The starting design was a 79-residue minibinder of three helices, modelled against the helical face of an Hpt domain-containing protein from Pseudomonadaceae.

Target sequence: MSDALPDLDDDVLAALRELMQDDYPLLVDTFTRDAELRLRQLQSHLQDSDWRALRYSAHSFKGSCGNMGALALQELCLQVEVAADSADEATVRALLSQMHTDFQRVADRLRCA

Starting binder sequence: MEEELSEEEKEEVREELEAIKKGVRYYISIDRIIFALEEKEELSEEEKEELKELKEIIDEFLDNNPAEELKELKRLLKQ

Predicted complex (target, then binder):
């Protein structure tokens, strides 16, 4: 598209709904709980200046986001990985703040779908 | 169909879709165990090791990017 990545890839979600059928709500619950945990981990690792753990957690969350089609979040996770490699605390802090905002929007959309 | 796979190729795609479905179900199951362990105030050393192992299993599964593969397989079957 011509601007920022979308919150969710509708083609991925449609494919997941078709594949999982009755289990799709469980998948949504799984993703949202996983995302809440990983966001807390990222914040904790930033507080501890544990850049290796921060990078690892961001990489893991990136995979989770990609598998739900959460493209904007996936991109933010990639940017966190890069910033962690540079120990760029200010950039990571800004990125985590944006990830919290985006995640709330994604979670709301997944629950309504 | 303009681009139909052979019957053997279609069966291979169906097997891959089934594998993805099983993988997603496994992910859901592992997450439930992780959640239950993390709800506990204290974990034994065995439970701490189990939690670490389960998280590694999930991370490896997610690195394979099954959602992108799912999109491609659906395209091949024209679902």
């Amino acid at each position: 598209m011509s601007d920022a990545l979308p919150d969710l890839d509708d083609d991925v979600l449609a494919a997941l709904r078709e594949l999982m059928q009755d289990d799709y709500p469980l998948l949504v619950d799984t993703f949202t709980r996983d995302a809440e945990l990983r966001l807390r981990q990222l914040q904790s690792h930033l507080q501890d200046s544990d850049w290796r753990a921060l990078r690892y957690s961001a990489h893991s969350f990136k995979g989770s986001c990609g598998n739900m089609g959460a493209l904007a979040l996936q991109e933010l996770c990639l940017q966190v990985e890069v910033a962690a490699d540079s120990a760029d605390e200010a950039t990571v802090r800004a990125l985590l703040s944006q990830m919290h905002t985006d995640f709330q929007r994604v979670a709301d959309r997944l629950r309504c779908a | 169909m303009e681009e139909e796979l052979s019957e053997e190729e279609k069966e291979e795609v169906r097997e891959e879709l089934e594998a993805i479905k099983k993988g997603v179900r496994y992910y859901i199951s592992i997450d439930r165990i992780i959640f239950a362990l993390e709800e506990k105030e204290e974990l034994s050393e065995e439970e701490k090791e189990e939690l670490k192992e389960l998280k590694e299993i999930i991370d490896e599964f997610l690195d394979n990017n099954p959602a992108e593969e799912l999109k491609e397989l659906k395209r091949l079957l024209k679902q």

Binder helix 1 laid Ile20, Lys21, Val24, Tyr27 and Ile28 along a largely hydrophobic strip formed by target Leu19, Met20, Leu26, Leu27 and Thr30. Helix 2 met the target between Tyr56 and Asn67, and helix 3 covered target Val12, Ala15, Leu16 and Leu19. Salt bridges joined binder Arg25, Asp31, Lys71 and Lys74 to target Asp23, Arg33, Asp9 and Glu18, respectively.

All structures were computer models, and every effect on binding was a prediction made by scoring their interfaces, with nothing measured. Each mutant carried a set of binder edits and was compared with the parent, the best design up to that point.

R32I+L70Y scored far below the starting design. Binder Arg32 had sat near the like charge of target Arg33, while Leu70 had packed against target Ala15, Leu16 and Leu19. The mutant could not be placed on the target with confidence, so its new contacts were unknown. A tyrosine may have been too bulky for the leucine's site, but the two edits could not be separated.

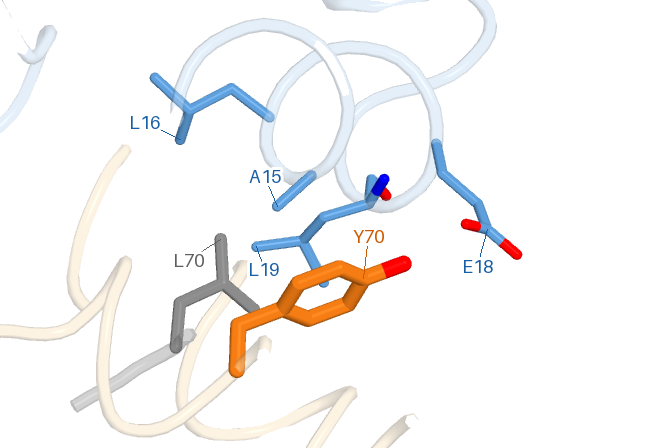
L70Y near target Ala15, Leu16, Glu18 and Leu19, with the old side chain in gray, the new one in orange and target residues in blue. Each close-up shows one of several predicted models, with close polar atoms joined by dashes; a bond that most other predictions lack is treated as absent in the text.

With D59L+D63E, predicted affinity fell. Binder Asp59 had hydrogen-bonded to target Tyr56 and Ser60, and Asp63 to target His59. Leucine, which has no polar side-chain atoms, only grazed His59, and the longer glutamate found no lasting partner. Binder Leu62 also lost its packing on target Ser64 and Asn67. This patch appeared to suit short polar side chains.

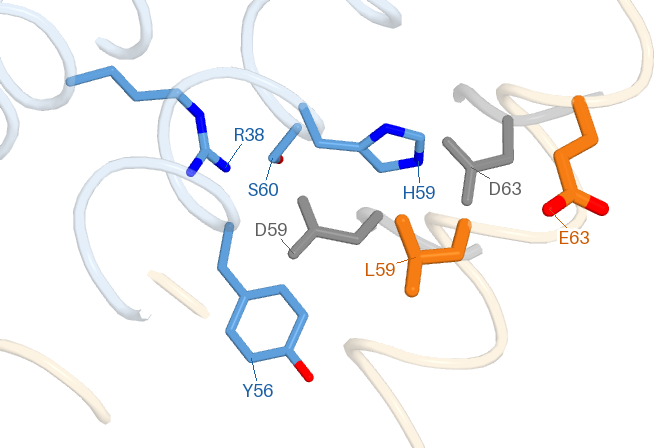
D59L and D63E with target Arg38, Tyr56, His59 and Ser60.

I28V+E38D was expected to hurt binding. One carbon smaller than isoleucine, binder Val28 kept target Leu27 and touched Thr30 but let go of Leu26, and binder Ile20 came off target Leu19. Binder Glu38 had only brushed target Leu37, and aspartate made no consistent contact. Thinner coverage of the hydrophobic strip was a plausible cause, though binder Glu68 also came near the like charge of target Asp9.

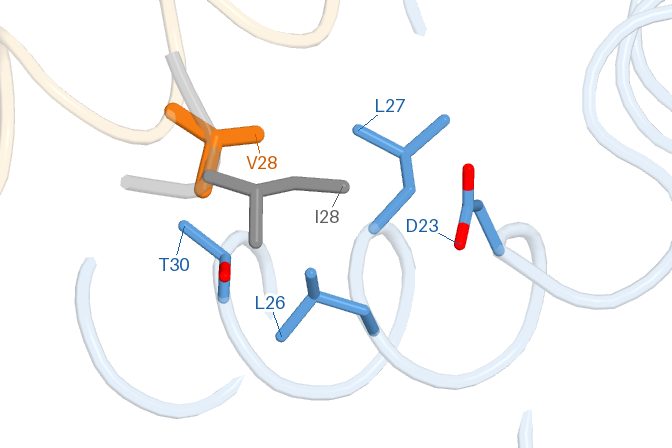
I28V with target Asp23, Leu26, Leu27 and Thr30.

D31L+F35W scored far above the starting design and became the parent. Binder Asp31 had paired with target Arg33 but also lay close to target Asp34. Leucine gave up both the salt bridge and the repulsion, packing on Thr30 and Asp34. Where binder Phe35 had hardly reached Arg33, tryptophan spread across target Thr30, Arg33, Asp34 and Leu37. Binder Leu17 gained target Leu19, while Tyr27 left target Leu27. Relief of the charge conflict and broader packing could both have contributed, since even charged side chains offer carbon stems to pack against.

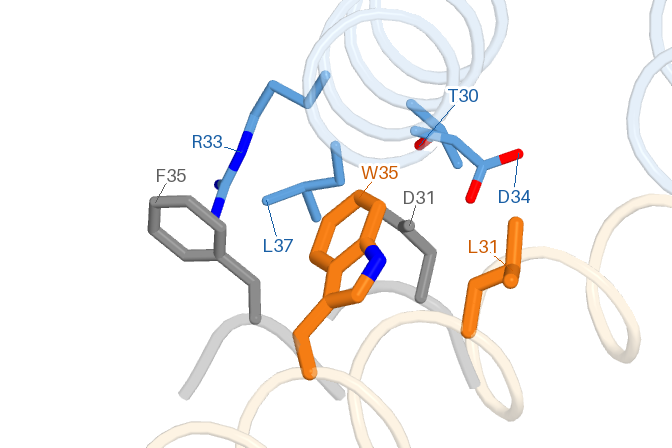
F35W and D31L with target Thr30, Arg33, Asp34 and Leu37.

Predicted affinity fell steeply for Y27L+D59P. Binder Tyr27 had only skimmed target Asp34 and Ser64 in the new parent, and leucine held no regular contact. Pro59 lost the aspartate's hydrogen bond to target Ser60 and scarcely met Tyr56, and binder Leu17 slipped off target Leu19. Proline lacks a backbone NH, so it may also have disturbed helix 2.

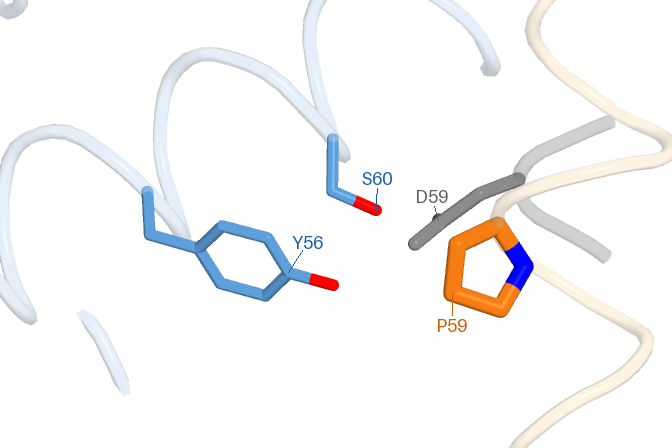
D59P with target Tyr56 and Ser60.

V24A+R25W+I58V+L70P also scored far below the parent. Binder Ala24 retained target Met20 but no longer reached Leu27. Trp25 traded the salt bridge to target Asp23 for packing on Met20, Asp23 and Leu26, while position 58 stayed marginal to target Arg38. Pro70 touched target Val12 in place of Ala15, Leu16 and Leu19. The binder shifted, with its Tyr27 gaining contacts and its Pro66 and Ala67 losing their packing. A proline within helix 3 was a likely liability, though it was only one of four edits.

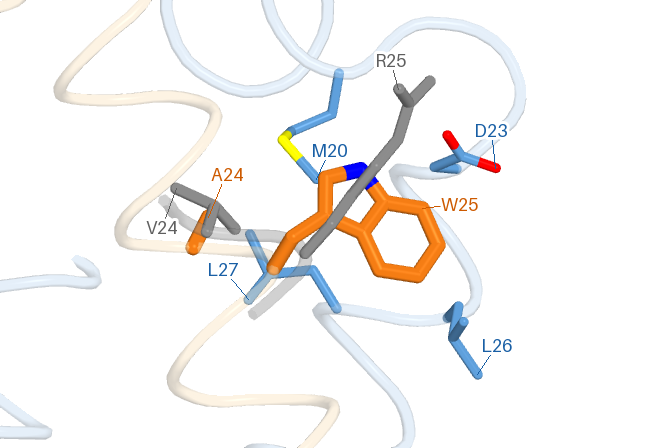
R25W and V24A with target Met20, Asp23, Leu26 and Leu27.

For L62N+K71Y, predicted affinity dropped. Binder Asn62 packed on target Gly63 and Ser64 as leucine had, and still hydrogen-bonded to Asn67. The clearer change was at binder position 71, where lysine had formed a salt bridge with target Asp9 and packed on Asp11 and Val12. The uncharged tyrosine kept only Asp11, which suggested that this acidic corner preferred a positive charge.

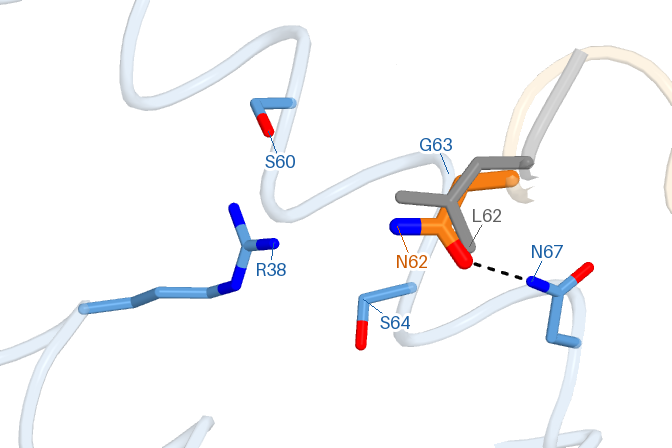
L62N with target Arg38, Ser60, Gly63, Ser64 and Asn67.

R25N+I28F+L70V+K71W was expected to hurt badly. Binder Asn25 lost the salt bridge to target Asp23, and Trp71 lost the one to Asp9, along with packing on Val12. The shorter Val70 kept target Ala15 and Leu19 but missed Leu16, which binder Ala67 took up in exchange for Val12. Phe28 added target Met20 to the isoleucine's contacts, but any benefit was apparently outweighed.

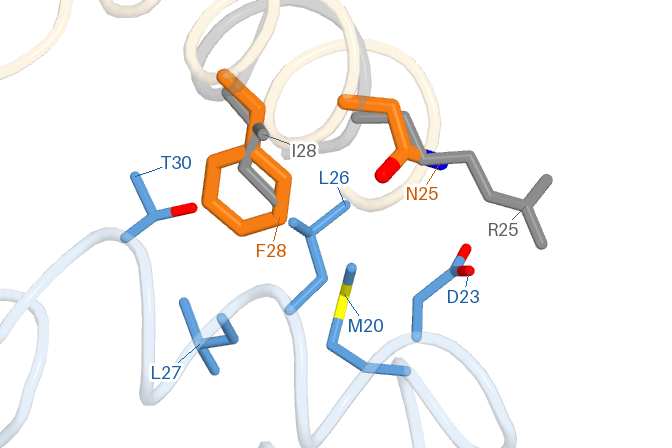
I28F and R25N with target Met20, Asp23, Leu26, Leu27 and Thr30.

L31N+K74E scored about level with the parent, which was kept. Binder Asn31 held target Thr30, but both it and binder Trp35 lost Asp34. Glu74 packed on target Ala15 and Glu18, replacing a salt bridge to Glu18 with a like-charge pairing. Binder Tyr27 regained target Leu27 and Thr30 and may have compensated, but the contacts did not fully explain the tolerance.

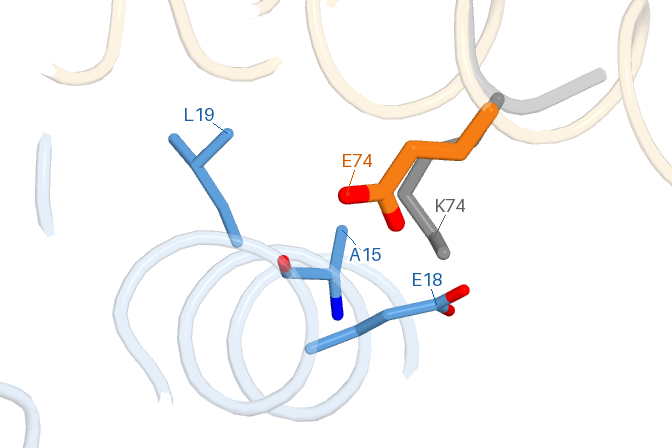
K74E with target Ala15, Glu18 and Leu19.

L62Y+L70M scored below the parent. Binder Tyr62 added target Ser60 to the packing on Gly63 and Ser64 but lost the backbone hydrogen bond to Asn67. Met70 touched the same target residues as leucine, Ala15, Leu16 and Leu19. The ring may have fitted poorly against this surface of small residues, or the more flexible methionine may have packed less snugly.

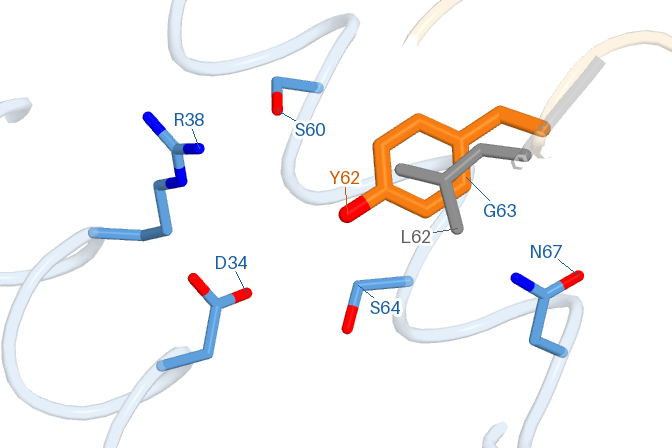
L62Y with target Asp34, Arg38, Ser60, Gly63, Ser64 and Asn67.

K21V+K71L lowered predicted affinity. The long stem of binder Lys21 had spanned target Leu19 and Met20, whereas valine reached only Leu19. Binder Leu71 preserved packing on target Asp11 and Val12 but could not pair with Asp9. The lysines seemed useful for different reasons, one for its reach and the other for its charge.

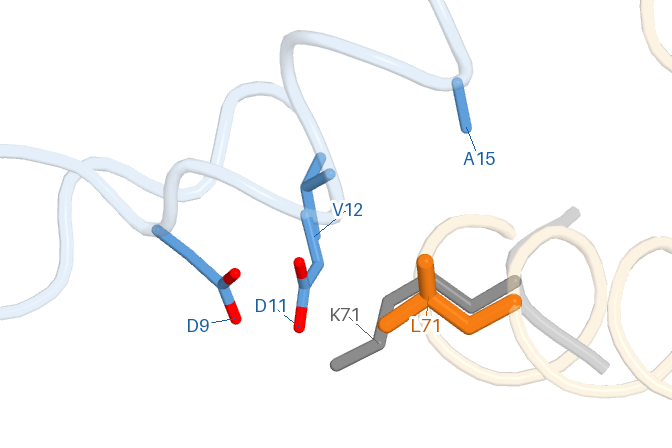
K71L with target Asp9, Asp11, Val12 and Ala15.

K21W+I28L scored far below the parent. Binder Lys21 had rested on target Leu19 and Met20, and Ile28 on target Leu26, Leu27 and Thr30. No reliable bound arrangement emerged for the mutant. A bulky ring or a differently branched side chain might have upset the fit of helix 1, but there were no contacts from which to judge.

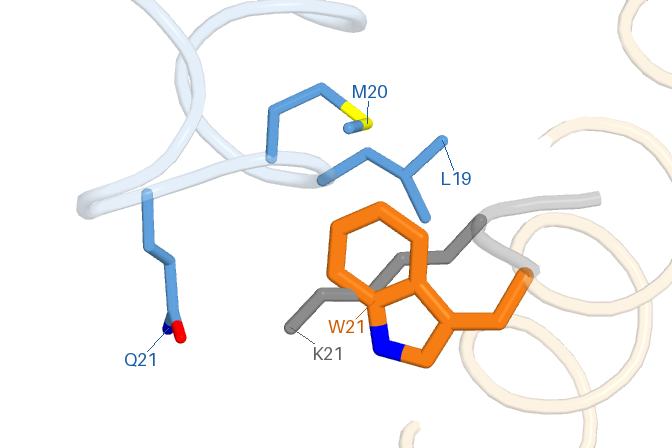
K21W, laid onto the parent's pose, with target Leu19, Met20 and Gln21.

With V24I+P66F, predicted affinity rose, and this mutant became the parent. Binder Ile24 kept target Met20 and Leu27, perhaps filling the space more fully with its extra carbon. Phe66 packed on target Asn67 as proline had and added a backbone hydrogen bond to it, plausibly because replacing proline freed a backbone NH. Binder Arg32 also gained a hydrogen bond to target Thr30, while Leu17 lost target Leu19. Neither edit was tested alone.

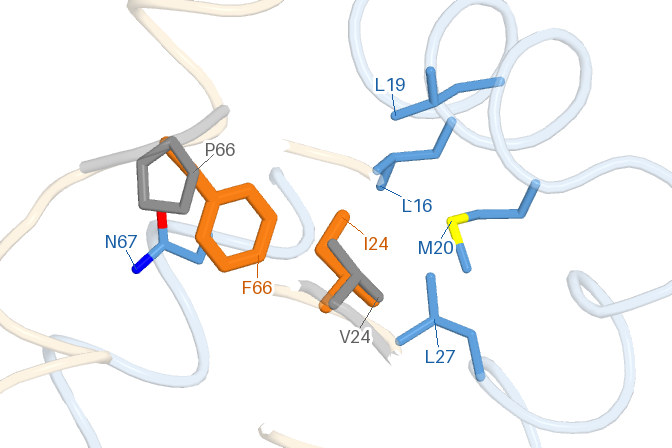
V24I and P66F with target Leu16, Leu19, Met20, Leu27 and Asn67.

W35F+L62N+L77K+K78H scored above that parent and replaced it. Binder Phe35 kept all the tryptophan's partners, so the larger ring appeared unnecessary in this setting. Asn62 gave up the backbone bond to target Asn67 but hydrogen-bonded to the side chain and backbone of Ser60, still packing on Gly63 and Ser64. Binder positions 77 and 78, previously without stable contacts, now engaged target Glu18, Lys77 through a salt bridge and His78 through a hydrogen bond and packing.

Elsewhere, binder Asp59 gained a salt bridge to target Arg38, and binder Leu17 took over from Leu70 on target Leu19. The new polar contacts offered a reasonable explanation for the gain. L62N had earlier appeared in a lower-scoring mutant, without the Ser60 bonds, so its own contribution remained uncertain.

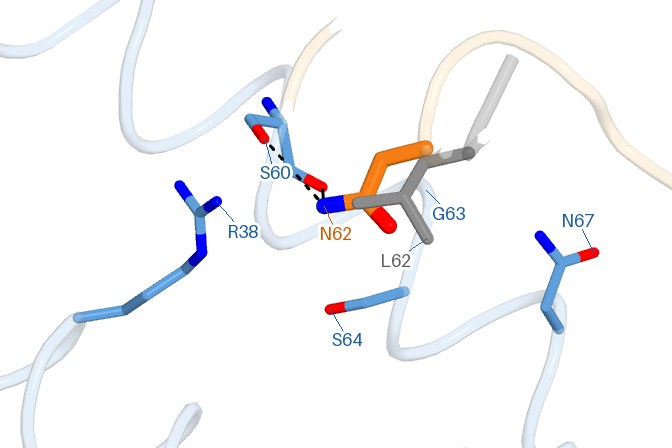
L62N with target Arg38, Ser60, Gly63, Ser64 and Asn67.

L31I+K77R was expected to weaken binding. Binder Ile31 still packed on target Thr30 and Asp34, and Arg77 kept the salt bridge to target Glu18. The losses lay elsewhere, as binder Arg32, Phe35 and Asp59 gave up packing on target Leu26, Thr30 and Ser60, respectively. Even conservative edits seemed able to loosen the surrounding fit.

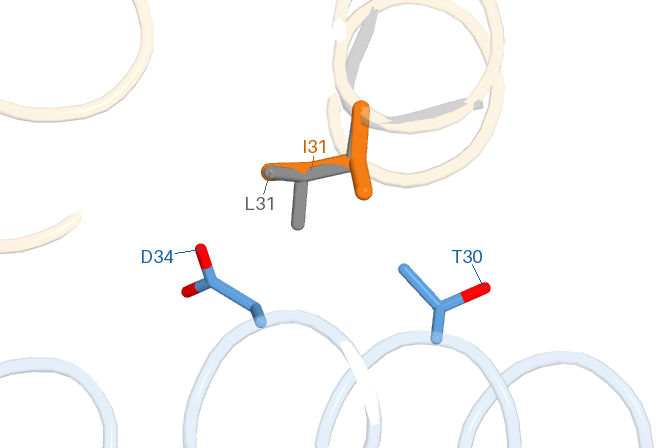
L31I with target Thr30 and Asp34.

Y27F+N65Q left predicted affinity essentially unchanged, and the parent stayed. Binder Tyr27 had made only glancing contacts, and phenylalanine made none that persisted. In the binder's loop, Asn65 had just brushed target Asn67, while the longer glutamine hydrogen-bonded to the backbone of target Gly63. That bond brought no evident net gain.

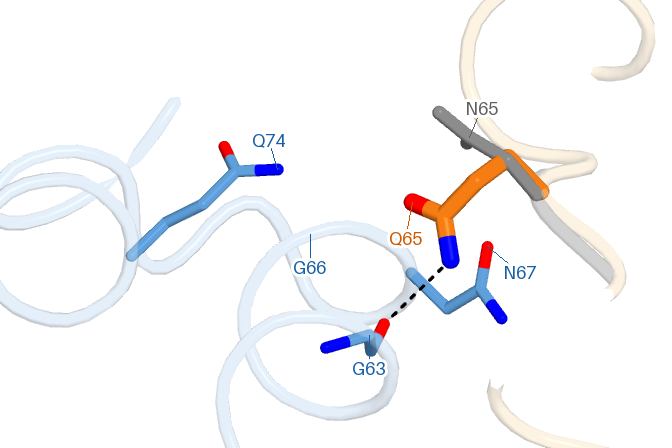
N65Q with target Gly63, Gly66, Asn67 and Gln74.

The best design overall was therefore the last parent, which carried V24I+D31L+L62N+P66F+L77K+K78H, with position 35 back at phenylalanine. It scored far above the start, and its interface was predicted with confidence.

Final binder sequence: MEEELSEEEKEEVREELEAIKKGIRYYISILRIIFALEEKEELSEEEKEELKELKEIIDEFNDNNFAEELKELKRLKHQ

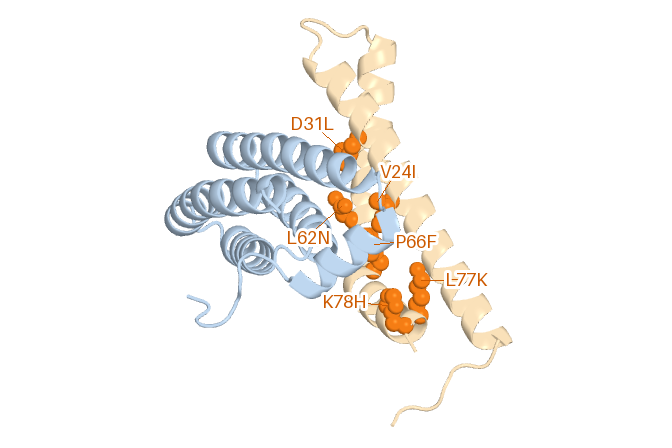
The whole final complex, with the target in pale blue, the binder in pale orange and side chains that differ from the start as orange spheres.

Allowing that edits always came in groups, the predictions favored close aliphatic packing on the target's hydrophobic strip. Binder Ile24 and Ile28 covered target Met20, Leu26, Leu27 and Thr30, the long Lys21 spanned Leu19 and Met20, and Leu70 sat on Ala15 and Leu16. Around target Thr30 to Leu37, they favored an uncharged residue at binder position 31, leucine in the best design, with an aromatic ring at 35.

Near target Tyr56 to Ser64, the models preferred short hydrogen-bonding side chains, as in binder Asp59, Asn62 and Asp63, with a non-proline residue at 66 bonding to target Asn67 through its backbone. The acidic rim suited binder Arg25 opposite target Asp23, Lys71 opposite Asp9, and Lys77 and His78 opposite Glu18, while the charge at binder position 74 seemed less important. The changes to avoid, on these predictions, were proline at binder positions 59 or 70, smaller side chains at 21, 24, 28 or 70, bulky rings at 21, 62 or 70, and loss of the positive charge at 25 or 71.